The target, a bacterial RES domain-containing protein: MENVDYTSTFITVAPDTAAVAGVEPVGSTVAATTFSLIASAPYALRSSDVIFRVWAGRHGVSADSLDEWASFYATPRACLRSSDLGKRYGWGIHADADGRLAVYAVGSSEYAALAAGTAPDGSAVTVKAAMRDSRR

The starting design, a 73-residue minibinder: QDIEIFVVTYEGFSFYNAQSEDEYYVVAYDKNGKKFAAFFVMKPNLEAGLKSPEALYYNFIDDDDGEDYLAEQ

Backbone model:
């Protein structure tokens, strides 16, 4: 577990988001790569896994390197409350009790239950909002 | 009590801590004082950021907001 990992937490979309549904980000952006890693394998990766893999791929570093992982997390890293997924694209991010992630579109019934504090397995979750958009 | 606010500079950008509600985050401003990024750090990462302004800068520059900012320059 790294300091960017959440457990039993749902990150809602940002309070100032214009999104009313999930919009899949496109291209080779940080947001699109983050979305692809989480959405392709729900509850497989933790925040730390996603953040490092996106960085590693963009810097030509092996995602399996333990030395690069240790070096990467030796410095401060932003967490996924800062992601454009919640800021702009309408995706909530759920971290389960093991910190493993899934995304849920704002407007879906699954999103609504999580935002009210209940995970799909019936367990309680802490709810935190994504960060407001910094580029406006 | 609120977080300690600091300003560190790197590559012409200013970074300072802010707390809103129960959150800790870093806000980045360009040399004209325009806010162009903010990102959340958990409290242990905030303490490390006080000692590593380069790392704060690279968190910004390696993100989509930073790439958009540089493309606008």
């Amino acid at each position: 577990m790294e300091n960017v990992d959440y457990t039993s937490t749902f990150i809602t979309v940002a309070p100032d988001t214009a999104a009313v549904a999930g919009v899949e980000p496109v291209g080779s952006t940080v947001a699109a790569t983050t979305f692809s890693l989480i959405a392709s394998a729900p509850y497989a990766l933790r925040s730390s896994d996603v953040i490092f893999r996106v960085w590693a791929g963009r810097h030509g570093v092996s995602a399996d390197s333990l030395d690069e992982w240790a070096s990467f997390y030796a410095t401060p890293r932003a967490c996924l409350r800062s992601s454009d997924l919640g800021k702009r694209y309408g995706w909530g991010i759920h971290a389960d009790a093991d910190g493993r992630l899934a995304v849920y579109a704002v407007g879906s019934s699954e999103y609504a239950a999580l935002a009210a504090g209940t995970a799909p397995d019936g367990s309680a979750v802490t709810v935190k909002a994504a960060m407001r958009d910094s580029r406006r | 009590q609120d977080i300690e606010i600091f300003v560190v500079t790197y590559e012409g950008f200013s970074f300072y801590n802010a707390q809103s509600e129960d959150e800790y985050y870093v806000v980045a401003y360009d040399k004209n004082g325009k806010k162009f990024a903010a990102f959340f750090v958990m409290k242990p990462n905030l303490e490390a950021g006080l000692k590593s302004p380069e790392a704060l800068y690279y968190n910004f520059i390696d993100d989509d907001d930073g790439e958009d900012y540089l493309a606008e320059q």

The site centred on a target loop running from Thr75 to Cys79, along with Arg81 and Met131. The binder's fourth strand paired with that loop, and its first two helices lay against target Pro76. Its acidic third helix faced target Arg58, Lys87, Arg88 and Arg135. All structures and binding effects described here were computed, not measured.

Each design was made from the baseline, the highest-ranked sequence up to that point. Mutations always refer to the binder.

## Design 1: D68E

Asp68, in the third helix, only grazed target Arg135. Lengthening it to glutamate left the ranking about the same. Glu68 made similarly faint contact with target Arg88, so the extra reach apparently added little here, and the mutation was not kept.

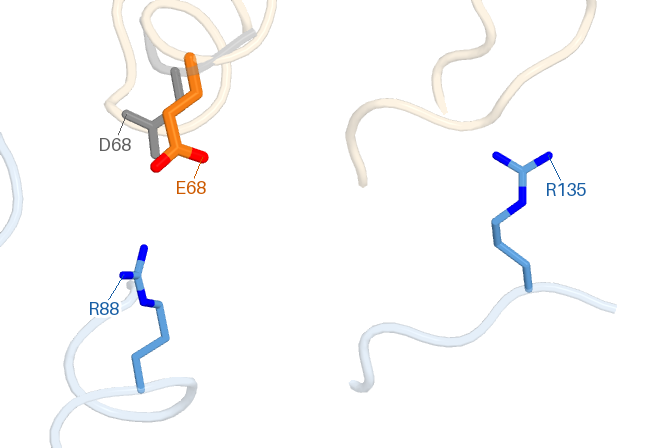
D68E beside target Arg88 and Arg135, with the old side chain in gray, the new one in orange and target residues in blue. Here and below, any dashes link polar atoms that lie close in one sampled model; the discussion ignores those that don't recur across predictions.

## Design 2: A37G

Ala37, in the fourth strand, lay just within reach of target Ser134. Predicted affinity was essentially unchanged with glycine, and the baseline stayed. The marginal contact persisted, suggesting that the methyl group contributed little.

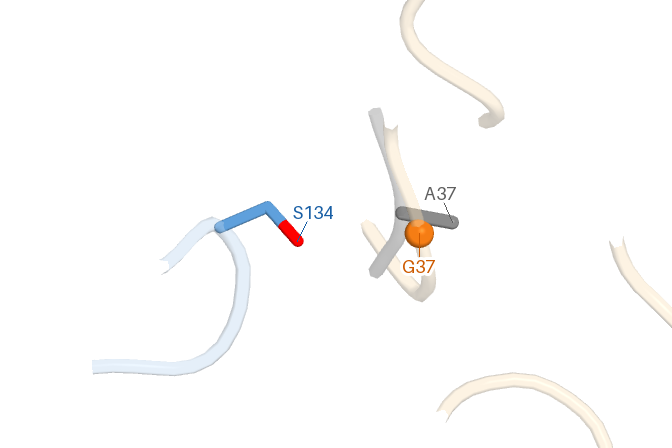
A37G next to target Ser134.

## Design 3: P44S

Pro44, in the first helix, rested against target Asn3. The serine variant ranked lower and could not be placed reliably on the target. Proline offers both a nonpolar ring and a restrained backbone, and losing either may have mattered.

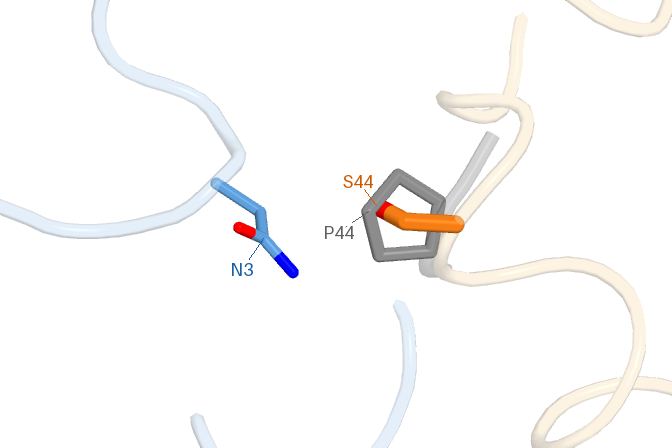
P44S next to target Asn3.

## Design 4: F40I/A48I/D64T

Phe40, in the fourth strand, lay against target Arg81 and Met131 while its backbone hydrogen-bonded to Cys79 and Ser82. Ala48 in the first helix touched target Pro76, and Asp64 in the third hydrogen-bonded to the target backbone at Val30 and Ala31.

Predicted affinity decreased, and no dependable bound structure emerged. Lost aromatic packing, crowding at Pro76 and weaker hydrogen bonding were all plausible causes that could not be separated.

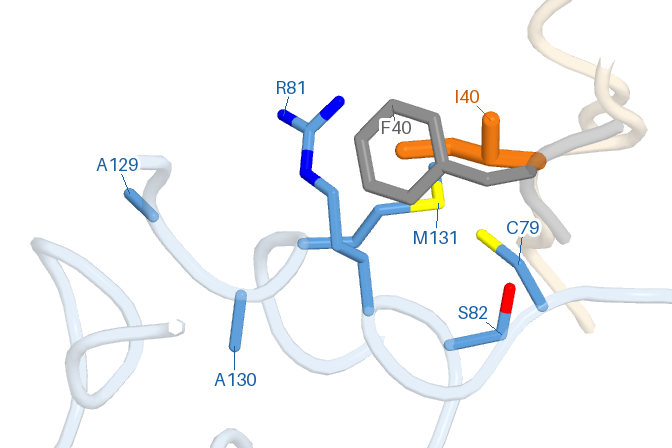
F40I among target Cys79, Arg81, Ser82 and Met131.

## Design 5: D22S/E23W/A55I

Loop residue Asp22 formed a salt bridge with target Lys128, as did third-strand Glu23 with target Arg81. Ala55, in the second helix, sat against target Thr75 and Pro76.

This combination ranked far lower, with its binding mode unresolved. Removing two charge pairs while adding bulk probably suited this basic surface poorly.

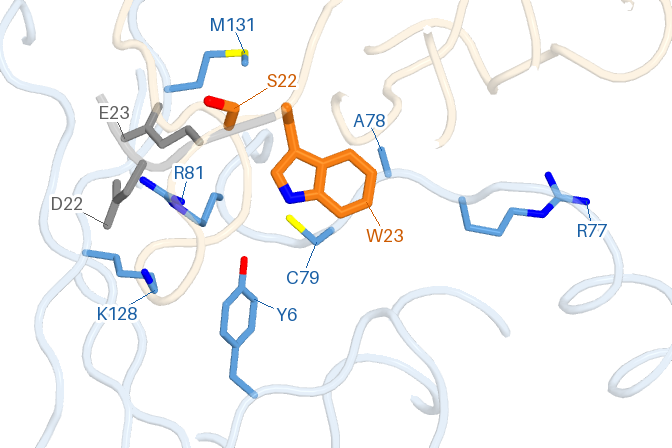
E23W and D22S overlaid on the baseline pose, near target Arg81 and Lys128.

## Design 6: E23F/F40D/D64A

Glu23 paired with target Arg81, Phe40 covered target Arg81 and Met131, and Asp64 bonded to the target backbone at Val30 and Ala31. Replacing all three decreased predicted affinity and left the binder's position uncertain. Each mutation reversed the local chemistry, putting a nonpolar group at a polar contact or a charge at a packing site, so any could have contributed.

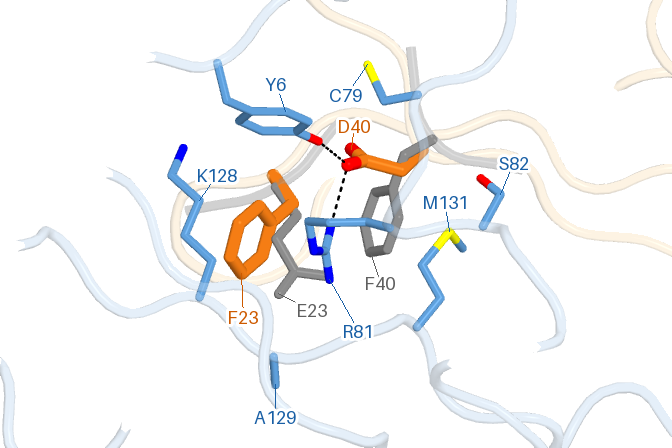
F40D and E23F with target Cys79, Arg81, Lys128 and Met131.

## Design 7: D62P/E67R

Asp62, at the end of the second helix, lightly touched target Val30, Trp55 and His59. Glu67, in the third, formed a salt bridge with target Arg58.

A large decrease in predicted affinity followed, and the complex could not be modelled with confidence. Arginine may have been repelled by Arg58, and proline may have distorted the helix.

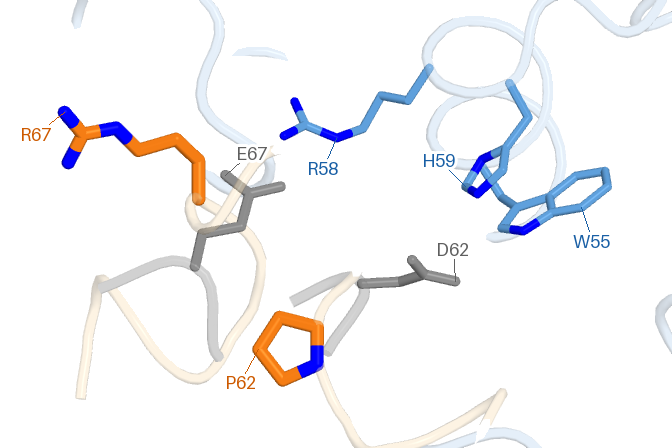
E67R and D62P near target Trp55, Arg58 and His59.

## Design 8: D65Q/E72W

Both positions lay in the third helix. Asp65 formed salt bridges with target Lys87 and Arg88, though close to the like-charged Asp84, and Glu72 paired with target Arg135.

The design ranked far lower and had no reliable placement. The loss of two acids facing a basic patch likely outweighed any relief of repulsion.

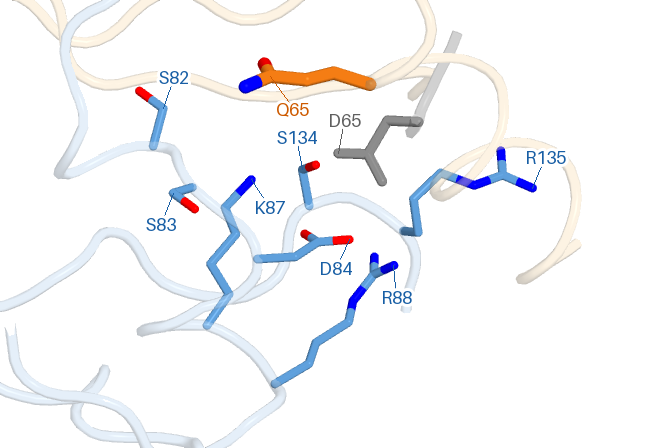
D65Q overlaid on the baseline pose, among target Asp84, Lys87, Arg88 and Arg135.

## Design 9: S20E/F40W

Ser20, in the second strand, had no consistent target contact, whereas Phe40 sat against target Arg81 and Met131. The pair ranked about level with the baseline and was not adopted. Trp40 preserved that packing and the backbone bonds to target Cys79 and Ser82, suggesting room for a larger ring but no evident benefit.

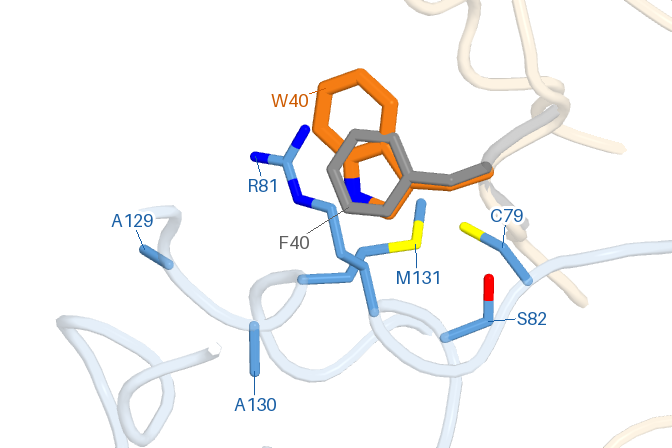
F40W among target Cys79, Arg81, Ser82 and Met131.

## Design 10: Y69E

Tyr69, in the third helix, only brushed target Arg135. With glutamate there, predicted affinity decreased and the bound arrangement was uncertain. So faint a contact did not explain the loss, though the ring may have supported the binder's own fold.

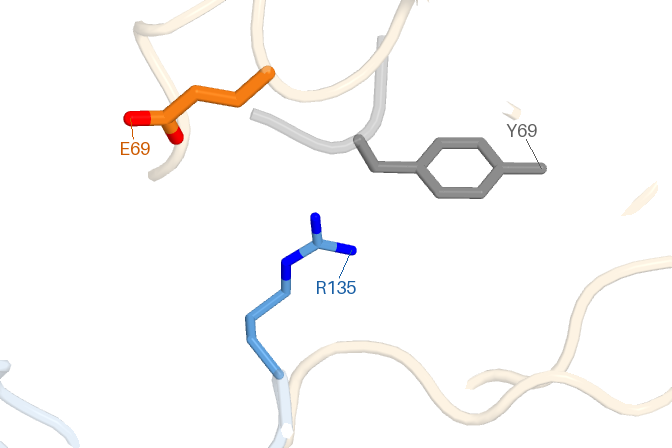
Y69E overlaid on the baseline pose, beside target Arg135.

## Design 11: G49M

Gly49, in the first helix, scarcely reached target Pro76. Methionine ranked far higher, and this design became the baseline.

Met49 packed against target Pro76 and Arg77, probably filling space that glycine had left empty. Its flexible, nonpolar chain suits a proline ring and an arginine's aliphatic stem. Elsewhere, binder Asp2 gained a salt bridge with target Arg132 and binder Asp62 settled against target Trp55, while binder Met42 and Asp64 lost some contacts.

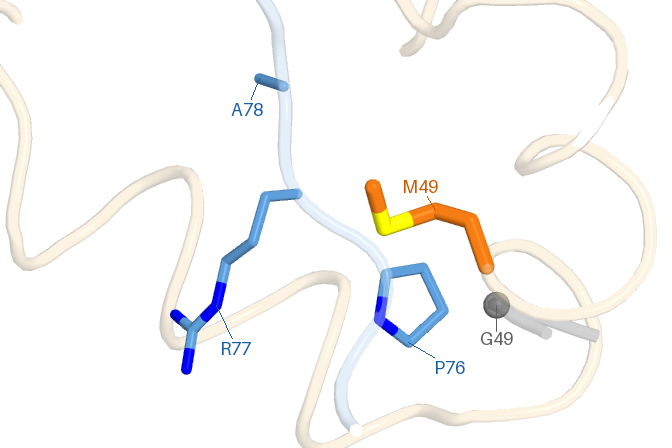
G49M beside target Pro76, Arg77 and Ala78.

## Design 12: F39Y/D63G

Phe39, in the fourth strand, rested on target Ala78. Asp63, linking the second and third helices, grazed target Val30. Predicted affinity increased greatly, and both mutations were carried forward.

Their own contacts stayed the same and did not explain the gain. Binder Asn45 gained a hydrogen bond to target Asn3 and binder Asn59 packed against target Ala78, although some polar contacts with target Ser134 and Arg135 disappeared. Glycine may have eased the turn between helices, but neither mutation was tested alone.

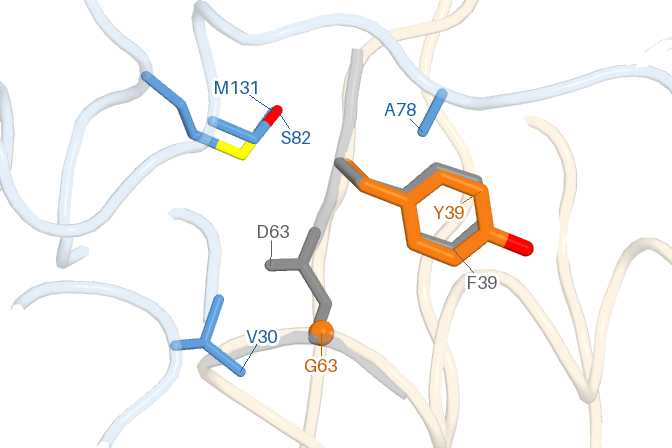
F39Y and D63G with target Val30, Ala78, Ser82 and Met131.

## Design 13: A38L/G63L/E67M

Ala38, in the fourth strand, nestled against target Met131 and Arg135, and Gly63 skimmed target Val30. Glu67 paired with target Arg58 and hydrogen-bonded to the Val30 backbone.

The triple mutant ranked far lower. Leu38 made only glancing contacts, Leu63 made none that persisted, and Met67 touched Val30 and Arg58 without either polar interaction. Poor fit, a less flexible turn and the missing charge could each have contributed.

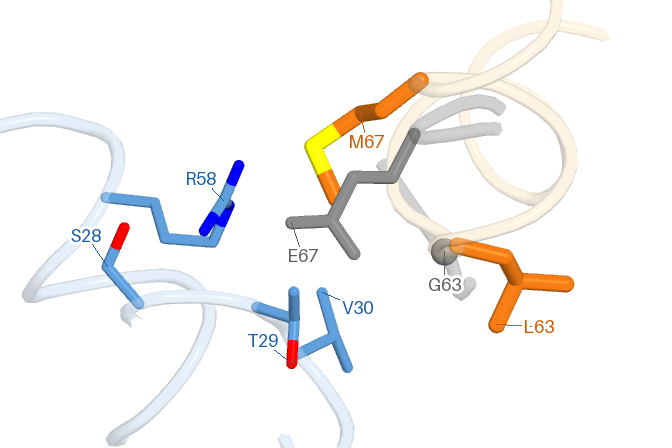
E67M and G63L near target Thr29, Val30 and Arg58.

## Design 14: V27W/A38Y

Val27, in the third strand, had slight contact with target Arg135, while Ala38 lay against both that residue and target Met131. Enlarging both to aromatics decreased predicted affinity. Trp27 found no steady partner, and Tyr38 retained only Met131. As with leucine, this suggested that position 38 preferred a small residue, though neither mutation was isolated.

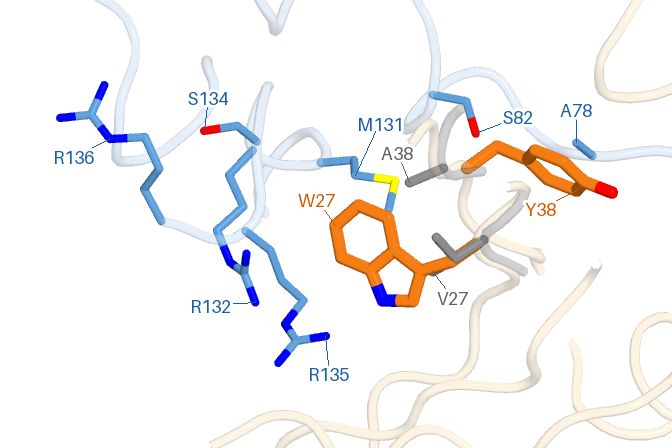
A38Y and V27W near target Met131, Ser134 and Arg135.

## Design 15: K35R/G63S

Loop residue Lys35 hydrogen-bonded to the backbone of target Arg135 and leaned on Arg136. Gly63 was marginally in contact with target Val30.

Predicted affinity decreased sharply. Arg35 merely brushed target Ser134, Ser63 had no lasting contact, and binder Asp62 left target Trp55. The bulkier arginine may have fitted poorly. Both designs that replaced Gly63 lost the Trp55 contact, hinting that glycine helped position the neighboring helix in this baseline.

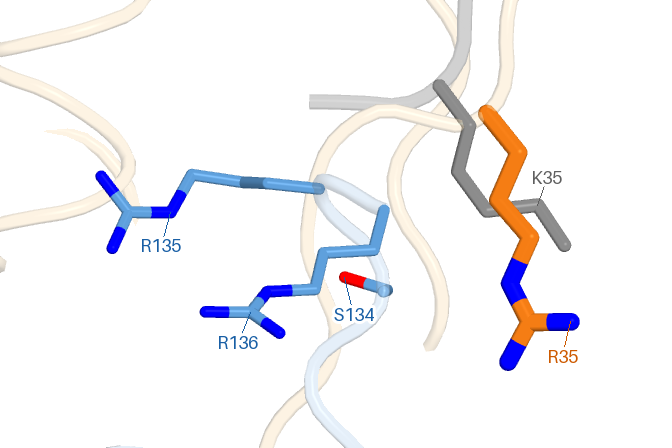
K35R beside target Ser134, Arg135 and Arg136.

## Design 16: E23D/F36V/D68E

Glu23 formed salt bridges with target Arg81 and Arg135, and fourth-strand Phe36 hardly touched target Arg136. Asp68 now paired with target Arg88 and Arg136 but sat near target Asp84.

The design ranked higher and became the baseline. Asp23 kept the Arg81 bridge, and the Val36 backbone hydrogen-bonded to Arg135. Glu68 engaged Arg88, Arg135 and Arg136 while clearing Asp84, and binder Glu72 regained Arg135. Better charge pairing was a likely reason. However, D68E alone had made no clear difference in Design 1, so any benefit from it probably depended on other mutations.

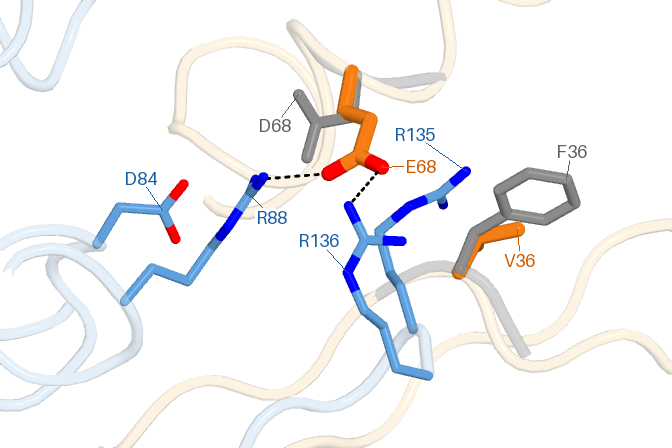
D68E and F36V with target Asp84, Arg88, Arg135 and Arg136.

## Design 17: A37G/F40Y

Ala37 lightly touched target Ser134, and Phe40 still lay against target Arg81 and Met131. Together these mutations ranked far lower.

Tyr40 kept the packing and backbone bonds and Gly37 stayed peripheral, so local contacts did not explain the drop. Farther away, binder Asn45 lost its hydrogen bonds to target Asn3. A37G had been tolerated earlier, which made the added hydroxyl a suspect, but glycine could also have loosened the strand in this altered baseline.

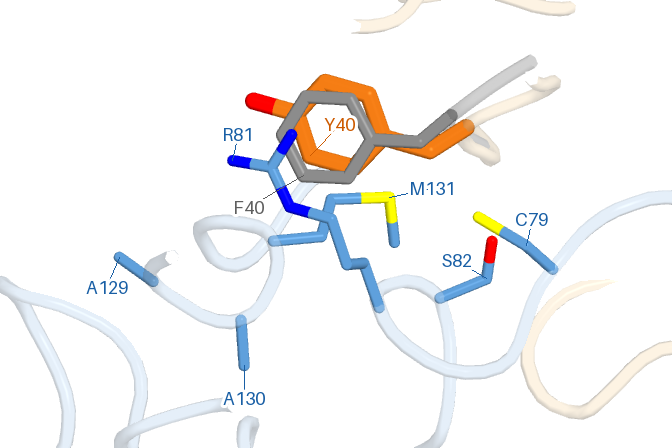
F40Y among target Cys79, Arg81, Ser82 and Met131.

## What the predictions favored

Design 16 was the best overall, carrying E23D/F36V/F39Y/G49M/D63G/D68E and ranking far higher than the start.

Its sequence: QDIEIFVVTYEGFSFYNAQSEDDYYVVAYDKNGKKVAAYFVMKPNLEAMLKSPEALYYNFIDGDDGEEYLAEQ

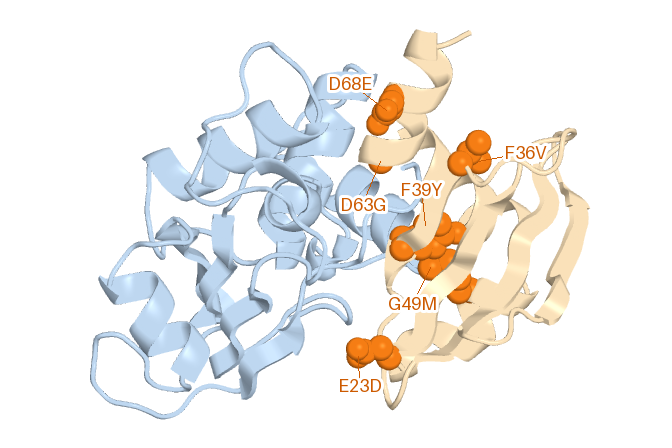
The final complex, with the target in pale blue, the binder in pale orange and side chains that differ from the start as orange spheres.

The predictions favored a binder strand hydrogen-bonded to target Cys79, with phenylalanine at position 40 (tryptophan was tolerated) and a small residue at 38 against target Met131. Around target Pro76 to Ala78, they favored methionine at binder position 49, the clearest single gain, alongside Tyr39 and the hydrogen-bonding Asn59. Binder Pro44 and Asn45 held target Asn3.

Around this core, the models preferred acids aimed at specific target partners: position 23 at Arg81, 65 at Lys87, 67 at Arg58, 68 at Arg88, Arg135 and Arg136, and 72 at Arg135. Binder Lys35 and Gly63 also appeared worth keeping, although most of this evidence came from combined mutations.

The predictions argued against removing those paired acids, enlarging position 38, putting a nonaromatic residue at 40 or replacing Pro44 with serine, and against A37G/F40Y as a pair. Y69E suggested that simply adding negative charge near this basic surface was not enough.